Engineer: What surface does this minibinder cover on its target, an aldehyde-activating protein from Zhongshania?

Target sequence: MSYKSLGSCPCENVNFSVTLPQALEHYRPRKCDCDFCRHHNASYLSDPNGRLDITSSVTLRASKQGSEQASFLSCPHCQALIAVVYAFPTGLKGAINTALLANPKLLQVAVDVSPKNLSRNDKRIRWNETWFTVSINGLNNFNL

Starting binder sequence: QLALGFEPSILMQLLLDEMQDALEVDDEEDETVAEENARVYLELARASGNPEMEAYVTQQVDEFQRALDAKRARRAARQ

Modelled complex:
């Protein structure tokens, strides 16, 4: 059984759906303590058995922060932080900013995380093991 | 031909950024991942059927590999 949740950026140019093996009520978002994520008050949701499908009428802006390997995707129109992603050889993986979900209050209380304490390789292993499979505008499922 | 989950320009941007990041940080595992991503990037370009994209991507991967080889040689000389 799968559970689908929707969301969008404030200007609605970027929309997404999250497909999860469990209902949202079973998830604790992860709140990153880096300066960028604190500035955005960002918390993230992912599941390695789920999917994040992003539909955008505008080209998303990708940016990196400090020495971080992962890229932050934002709406170029309203600047909302959409997701954090990393391109593995096997495909695009990522986590969604939970503030943009239609019903973020269904989530459990966020847990604070400090991924900056991990080596660069350990971060990639963690992302590959915890993040969504991601598509943008119906593309990037090339391994399926 | 592989199907991409996002527009080629954003995928190209992400892959180029990851290759550049691997050159800037002294982390051997980053370098290995970036080499694998460069091979994927080149395969996608070859499958596109677009000679201009293939030429561009080939140049970027070649430049990346030369820079990485030089970085590895400098690291070996210090050991």
């Amino acid at each position: 059984m799968s559970y689908k949740s929707l969301g969008s950026c404030p200007c609605e140019n970027v929309n997404f759906s999250v497909t999860l093996p469990q209902a949202l009520e079973h998830y604790r978002p992860r709140k990153c303590d880096c300066d960028f994520c604190r500035h955005h008050n960002a918390s993230y949701l992912s599941d390695p058995n789920g999917r994040l499908d992003i539909t955008s009428s505008v080209t998303l802006r990708a940016s990196k922060q400090g020495s971080e390997q992962a890229s932050f995707l934002s709406c170029p129109h309203c600047q909302a932080l959409i997701a954090v992603v990393y391109a593995f050889p096997t495909g695009l993986k990522g986590a969604i900013n939970t503030a943009l979900l239609a019903n973020p209050k269904l989530l459990q209380v966020a847990v604070d995380v400090s991924p900056k304490n991990l080596s660069r390789n350990d971060k990639r292993i963690r992302w590959n093991e915890t993040w969504f499979t991601v598509s943008i505008n119906g593309l990037n499922n090339f391994n399926l | 031909q592989l199907a991409l989950g996002f527009e080629p320009s954003i995928l190209m941007q992400l892959l180029l950024d990851e290759m550049q990041d691997a050159l800037e940080v002294d982390d051997e595992e980053d370098e290995t991942v970036a080499e694998e991503n460069a091979r994927v990037y080149l395969e996608l370009a070859r499958a596109s059927g677009n000679p201009e994209m293939e030429a561009y991507v080939t140049q970027q991967v070649d430049e990346f590999q030369r820079a990485l080889d030089a970085k590895r040689a400098r690291r070996a000389a210090r050991q």

Analyst: Its first two helices lie over the target's strand from Val85 to Phe88 and the adjoining Pro89, while acidic binder residues meet a target helix bearing Arg120 and Arg124. All structures and binding effects here are computed predictions, not experimental results.

Engineer: The first round is V33F. The binder's Val33, in helix 2, rests against target Tyr86 and Arg124. What happens?

Analyst: It is predicted to boost binding, and becomes the incumbent, the design to beat. Phe33 keeps both contacts and adds target Phe88 and Pro89, so the ring probably fills space that valine leaves empty.

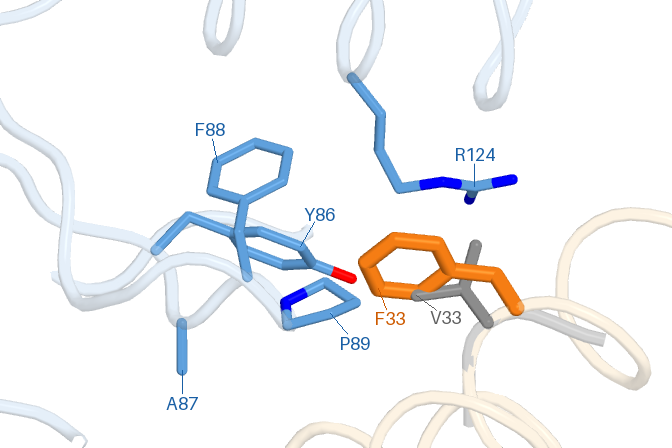
V33F near target Tyr86, Phe88, Pro89 and Arg124, with the old side chain gray, the new one orange and target residues blue. Only one of the repeated predictions is pictured each time, with dashes for its possible hydrogen bonds; the text counts only contacts that most of the models share.

Engineer: What about E18N/F33E/V40Y? Besides replacing that ring, it changes Glu18 in helix 1, which touches target Tyr86 and hydrogen-bonds to the Ala87 backbone, and Val40, which touches target Pro89.

Analyst: Predicted binding diminishes sharply. Asn18 hydrogen-bonds to Tyr86 and Tyr40 still meets Pro89, but Glu33 trades the ring's contacts for a salt bridge with Arg124. Lost packing is a plausible cause, though three mutations share the result.

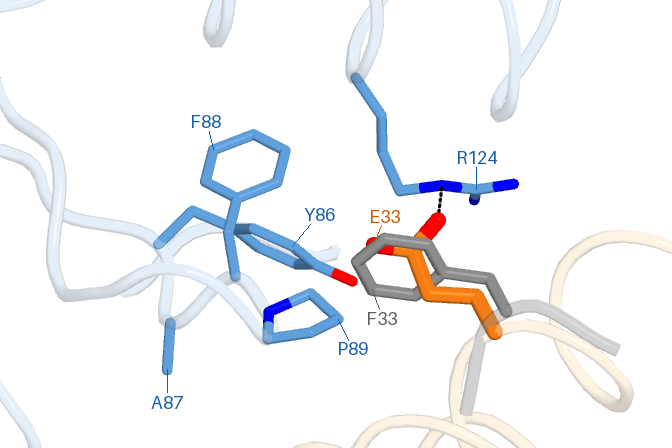
F33E near target Tyr86, Phe88, Pro89 and Arg124.

Engineer: And D17F? Asp17, in helix 1, only grazes target Lys64 and Ser71.

Analyst: The model predicts a boost, so Phe17 is carried forward. It lies against target Ala62, Ser63 and Lys64, where a ring can presumably cover the short side chains and the lysine's hydrocarbon stem.

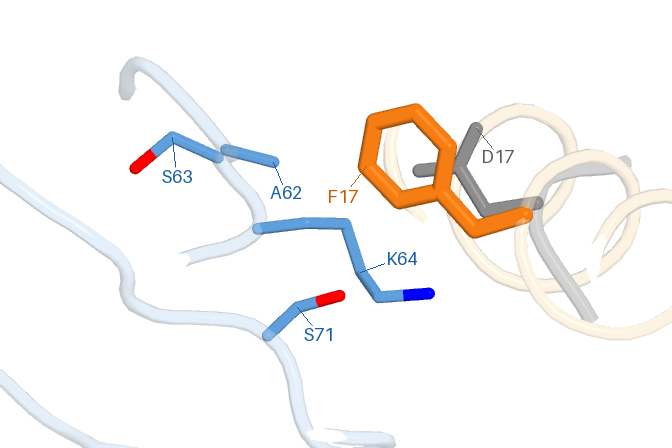
D17F near target Ala62, Ser63, Lys64 and Ser71.

Engineer: Next is N37Q. Asn37, in helix 2, hydrogen-bonds to the target's Ala87 backbone and touches Pro89.

Analyst: This is predicted to diminish binding greatly. Gln37 keeps both interactions and adds target Phe88, while the binder's Asp21 loses a salt bridge to target Lys64. The longer side chain may fit awkwardly, but the local contacts don't explain the drop.

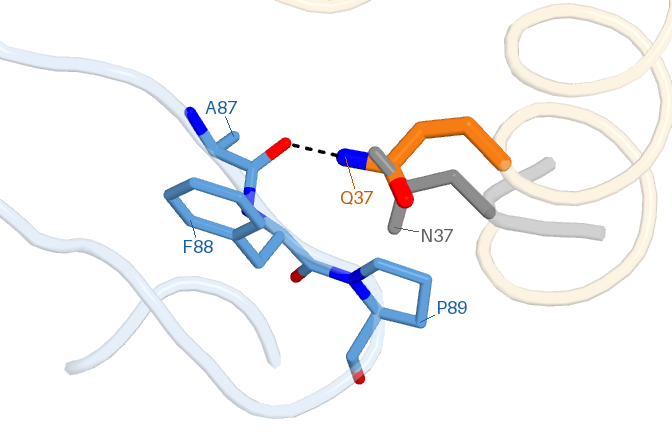
N37Q near target Ala87, Phe88 and Pro89.

Engineer: What does F33E do alone, replacing the ring that touches target Tyr86, Phe88, Pro89 and Arg124?

Analyst: It greatly diminishes predicted binding. Glu33 touches only Arg124, and the Asp21 bridge to Lys64 again disappears. Despite the nearby arginine, this patch seems to favor nonpolar coverage over charge.

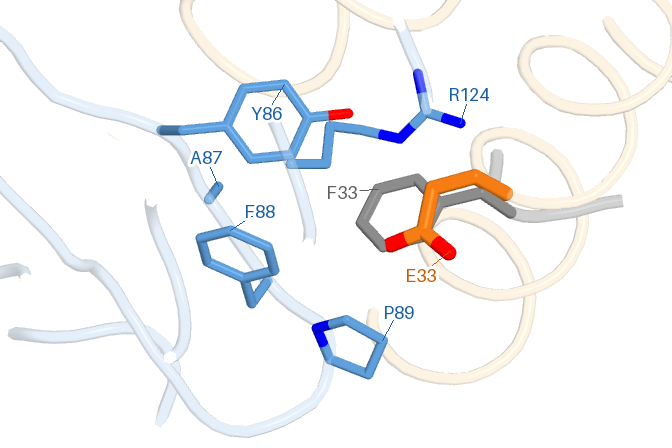
F33E beside target Tyr86, Phe88, Pro89 and Arg124.

Engineer: How about E7Q/L14M/N37F? Glu7 brushes target Thr59, Leu14 sits on target Val85, and Asn37 bonds to the Ala87 backbone.

Analyst: Binding is predicted to diminish steeply. The model cannot place this binder reliably, so there are no new contacts to interpret and no single mutation to blame.

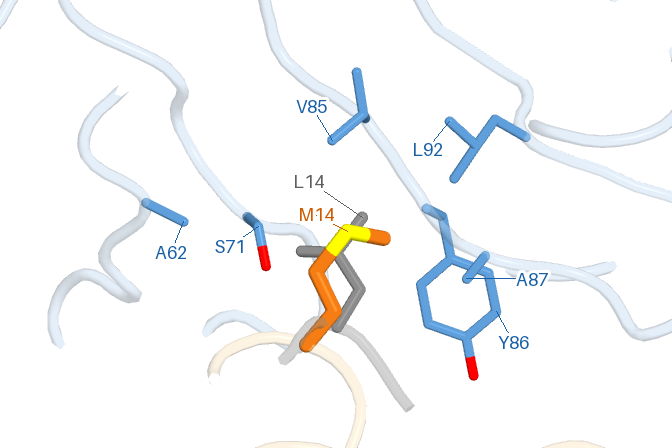
L14M near target Ser71, Val85, Tyr86 and Ala87.

Engineer: Then E7S, at that same loop residue skimming target Thr59?

Analyst: Predicted binding is essentially unchanged, and the incumbent stays. Ser7 only brushes target Leu144, suggesting that neither side chain contributes much.

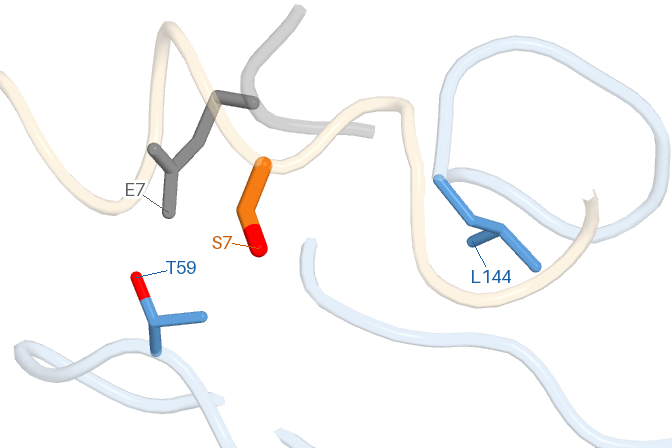
E7S with target Thr59 and Leu144.

Engineer: Now V25L/N37D/N50D. Val25, in a loop, leans on target Arg120, Asn37 has its Ala87 bond and Pro89 contact, and Asn50 has no lasting target contact.

Analyst: Together they are predicted to boost binding, and all three join the incumbent. Leu25 stays on Arg120, Asp50 remains uninvolved, and Asp37 touches target Phe88 and Pro89 without the hydrogen bond. The binder's Leu14 also reaches Ala87. That bond appears dispensable, but the gain can't be assigned to one mutation.

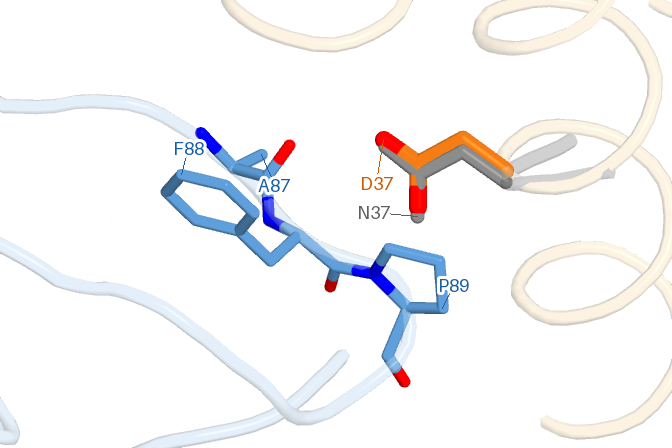
N37D near target Ala87, Phe88 and Pro89.

Engineer: What of F17R/D27Q/D30S? Phe17 covers target Ala62 through Lys64, Asp27 grazes target Arg120, and Asp30 forms salt bridges with Arg120 and Arg124.

Analyst: The set strongly diminishes predicted binding, leaving no trustworthy pose. Removing two acids and adding an arginine plausibly clashes with this positively charged surface, and the ring is lost too.

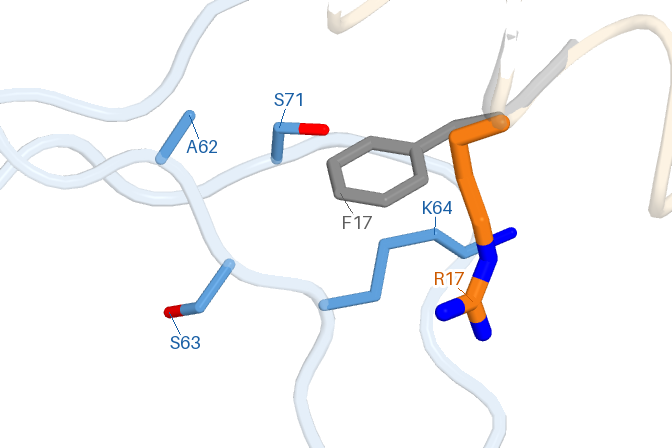
F17R, overlaid on the earlier design's pose, near target Ala62, Ser63 and Lys64.

Engineer: And D21H? Asp21, in helix 1, forms salt bridges with target Lys64 and Arg120.

Analyst: Expect binding to diminish substantially. The pose shifts, with His21 touching target Lys64, Ser67 and Glu68 and hydrogen-bonding to the Glu68 backbone. The binder's Glu18 loses its hold on Ala87. A mostly neutral histidine probably cannot replace an acid anchoring two positive groups.

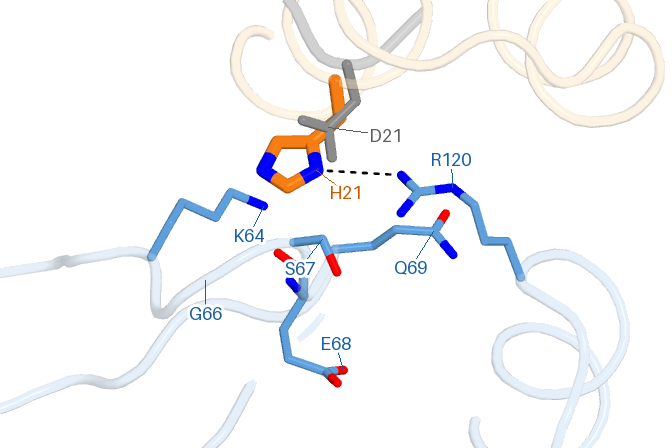
D21H near target Lys64, Ser67, Glu68 and Arg120.

Engineer: Consider F17W/E29W/D37F. Phe17 covers target Ala62 through Lys64, Glu29 touches target Asn121 and makes a backbone hydrogen bond with Arg124, and Asp37 meets target Phe88 and Pro89.

Analyst: Here predicted binding diminishes heavily. Trp17 keeps the same partners, Trp29 keeps only Asn121, and Phe37 touches target Ala87, Pro89 and Phe142. The binder's Glu18 leaves Ala87 for bonds with Tyr86 and Arg124. The combined bulk may disturb the fit along the strand.

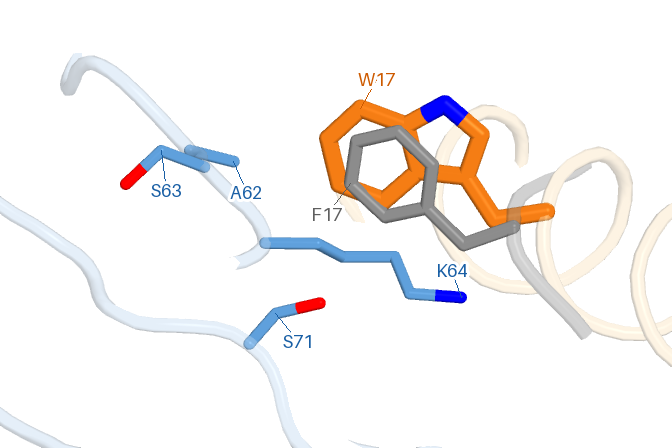
F17W near target Ala62, Ser63 and Lys64.

Engineer: What about F33K/V57G? Phe33 spans target Tyr86, Phe88, Pro89 and Arg124, while Val57, in helix 3, touches target Leu144.

Analyst: The pair is predicted to diminish binding severely. Lys33 hydrogen-bonds to Tyr86 and the Ala87 backbone and still touches Pro89, but loses Phe88 and Arg124. Gly57 loses its contact. Lysine may be unwelcome beside arginine, and glycine may loosen the helix.

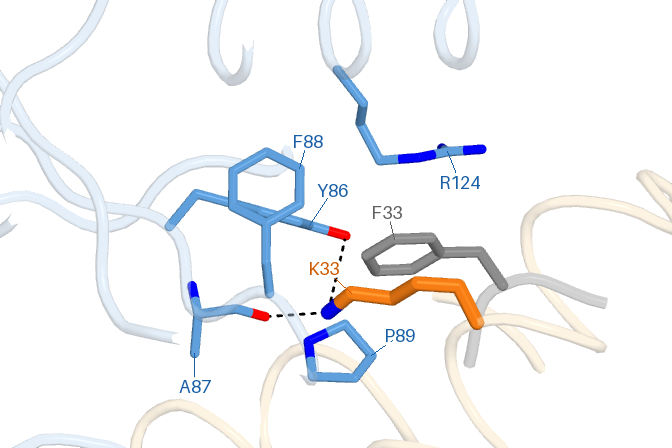
F33K near target Tyr86, Ala87, Pro89 and Arg124.

Engineer: And Q13H/F17L/A45Y? Gln13 skims target Ala62, Phe17 covers Ala62 through Lys64, and Ala45 skims target Leu144.

Analyst: They diminish predicted binding by a wide margin. His13 still only brushes Ala62, Leu17 retains just Lys64, and Tyr45 finds no stable partner. Reduced coverage at position 17 could contribute, but it isn't isolated.

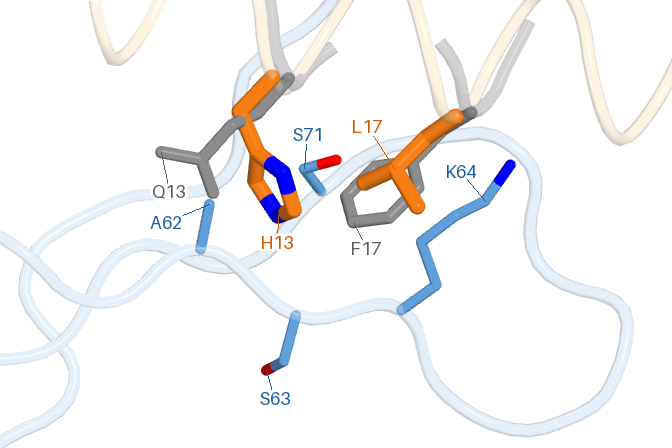
F17L and Q13H near target Ala62, Ser63 and Lys64.

Engineer: Next comes E18K. Glu18 lies against target Tyr86 and Ala87, bonding to the latter's backbone.

Analyst: The charge reversal is predicted to diminish binding dramatically. Lys18 keeps the bond and the Tyr86 contact, yet the binder's Leu25 leaves Arg120 and its Phe33 leaves Tyr86. A long, positive side chain near the target's arginines may unsettle that region.

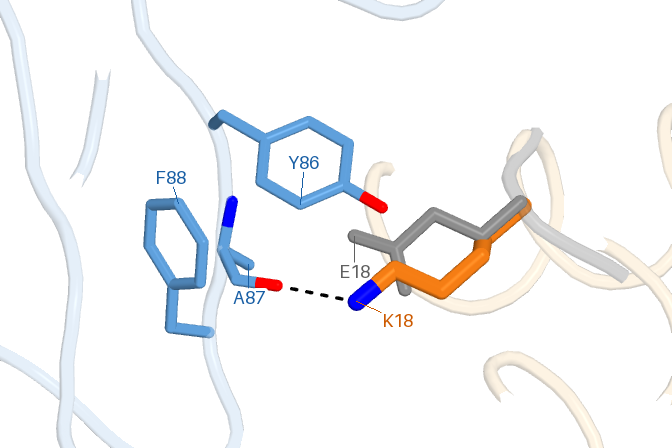
E18K near target Tyr86, Ala87 and Phe88.

Engineer: How does F33M fare, replacing the ring on target Tyr86, Phe88, Pro89 and Arg124?

Analyst: Predicted binding diminishes markedly. Met33 holds Pro89 and Arg124 but misses both aromatic residues, and the binder's Glu18 loses Ala87. Being hydrophobic seems insufficient here; a broad, flat ring probably matters.

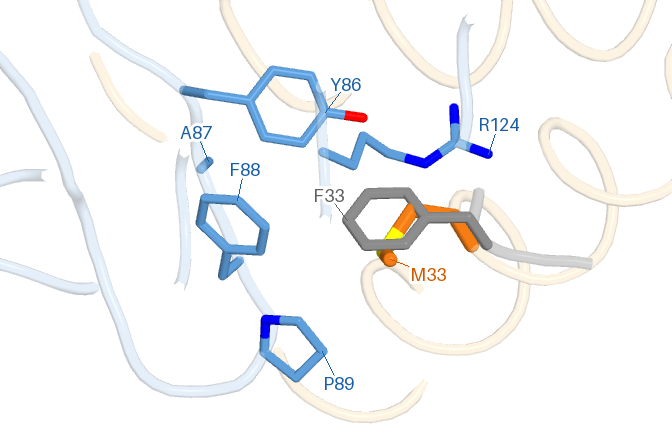
F33M near target Tyr86, Phe88, Pro89 and Arg124.

Engineer: What about L15R/E18N? Leu15, in helix 1, now has no consistent target contact, and Glu18 holds target Tyr86 and Ala87.

Analyst: A boost in binding is predicted, making this the incumbent. Arg15 hydrogen-bonds to the backbones of target Phe88 and Leu144, and Asn18 to Tyr86 and the Ala87 backbone. The binder's Leu11 gains target Ala87 and Gly91, though its Phe17 loses Ala62. Both new side chains likely satisfy exposed polar groups. Neither earns sole credit, and E18N also appeared in an earlier losing combination.

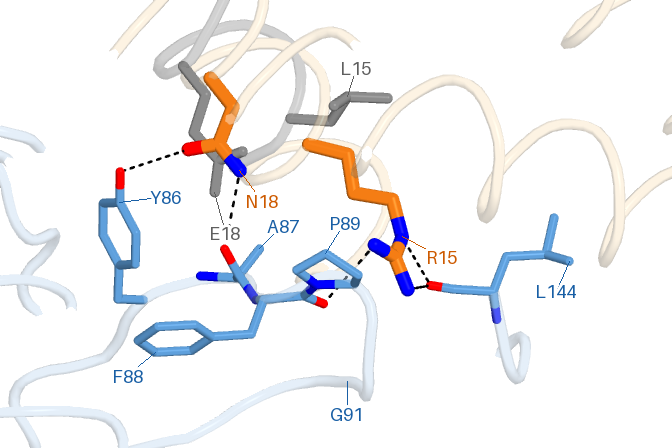
L15R and E18N near target Tyr86, Ala87, Phe88 and Leu144.

Engineer: And E36A/V57S? Glu36, in helix 2, touches target Pro89, and Val57 now only grazes target Leu144.

Analyst: These are predicted to diminish binding. Neither new residue keeps a lasting contact, and the binder's Leu11 loses Ala87 and Gly91. Trimming both side chains may remove support at the interface's edge.

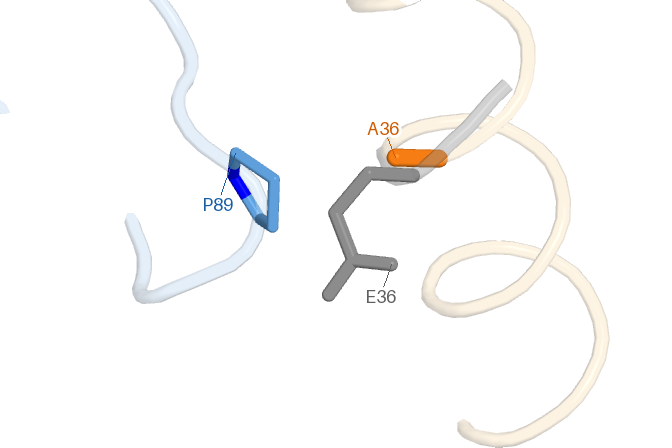
E36A beside target Pro89.

Engineer: Then F6W? Phe6, in the opening loop, rests on target Phe142.

Analyst: Binding is predicted to hold steady, so Phe6 stays. Trp6 meets the same partner, and its larger ring apparently adds little.

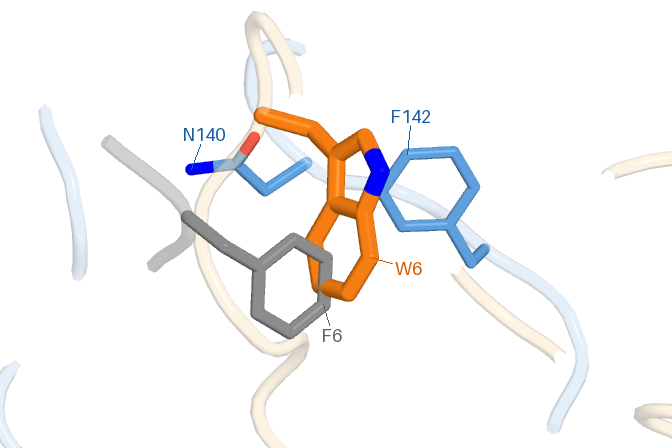
F6W near target Asn140 and Phe142, with the old binder overlaid on the new pose.

Engineer: What happens with I10V/L14R/D21S? Ile10 touches target Leu60, Leu73 and Ile136, Leu14 touches target Ser71, Val85 and Tyr86, and Asp21 bridges Lys64 and Arg120.

Analyst: Predicted binding diminishes drastically, and no dependable pose emerges. Shrinking one hydrophobic residue, charging another and removing the bridging acid could each do harm.

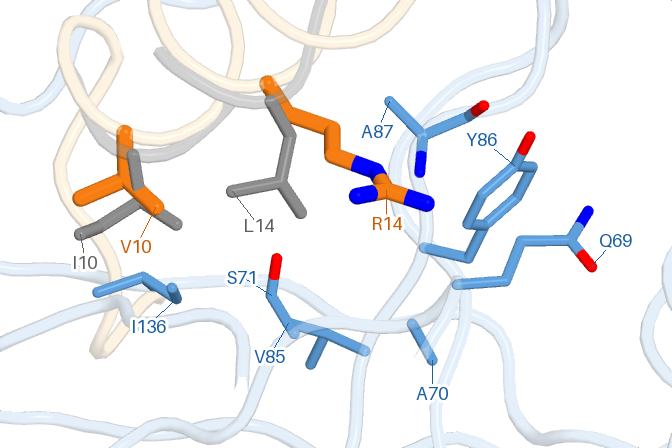
L14R and I10V, overlaid on the earlier design's pose, near target Ser71, Val85, Tyr86 and Ile136.

Engineer: Which design is best overall?

Analyst: The one carrying L15R/D17F/E18N/V25L/V33F/N37D/N50D. It is predicted to bind far better than the start, with a confidently modelled interface.

Final binder sequence: QLALGFEPSILMQLRLFNMQDALELDDEEDETFAEEDARVYLELARASGDPEMEAYVTQQVDEFQRALDAKRARRAARQ

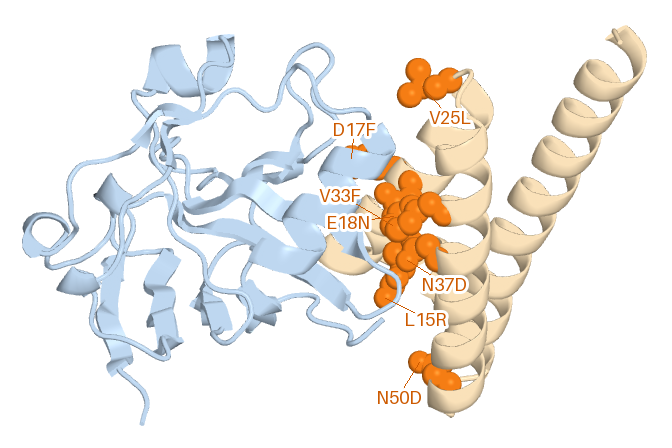
The final complex, with the target pale blue, the binder pale orange and side chains differing from the start as orange spheres.

Engineer: So what does this target want from a binder?

Analyst: The predictions favor phenylalanine at binder position 33, across target Tyr86, Phe88, Pro89 and Arg124, and at 17, against target Lys64. They favor acids at 21, between target Lys64 and Arg120, and more tentatively at 30, facing Arg120 and Arg124. Arginine at 15 and asparagine at 18 are favored as a pair that bonds to the target's backbone. The binder's Ile10, Leu11 and Leu14 cover the hydrophobic strand surface, and its Phe6, Met12, Tyr41, Leu44 and Met53 gather around target Phe142 and Leu144, although most of these lack individual tests.

The predictions argue against glutamate or methionine at 33, lysine at 18 and histidine at 21. Position 37 appears to need a short side chain such as aspartate or asparagine, since every design with something larger there fares much worse.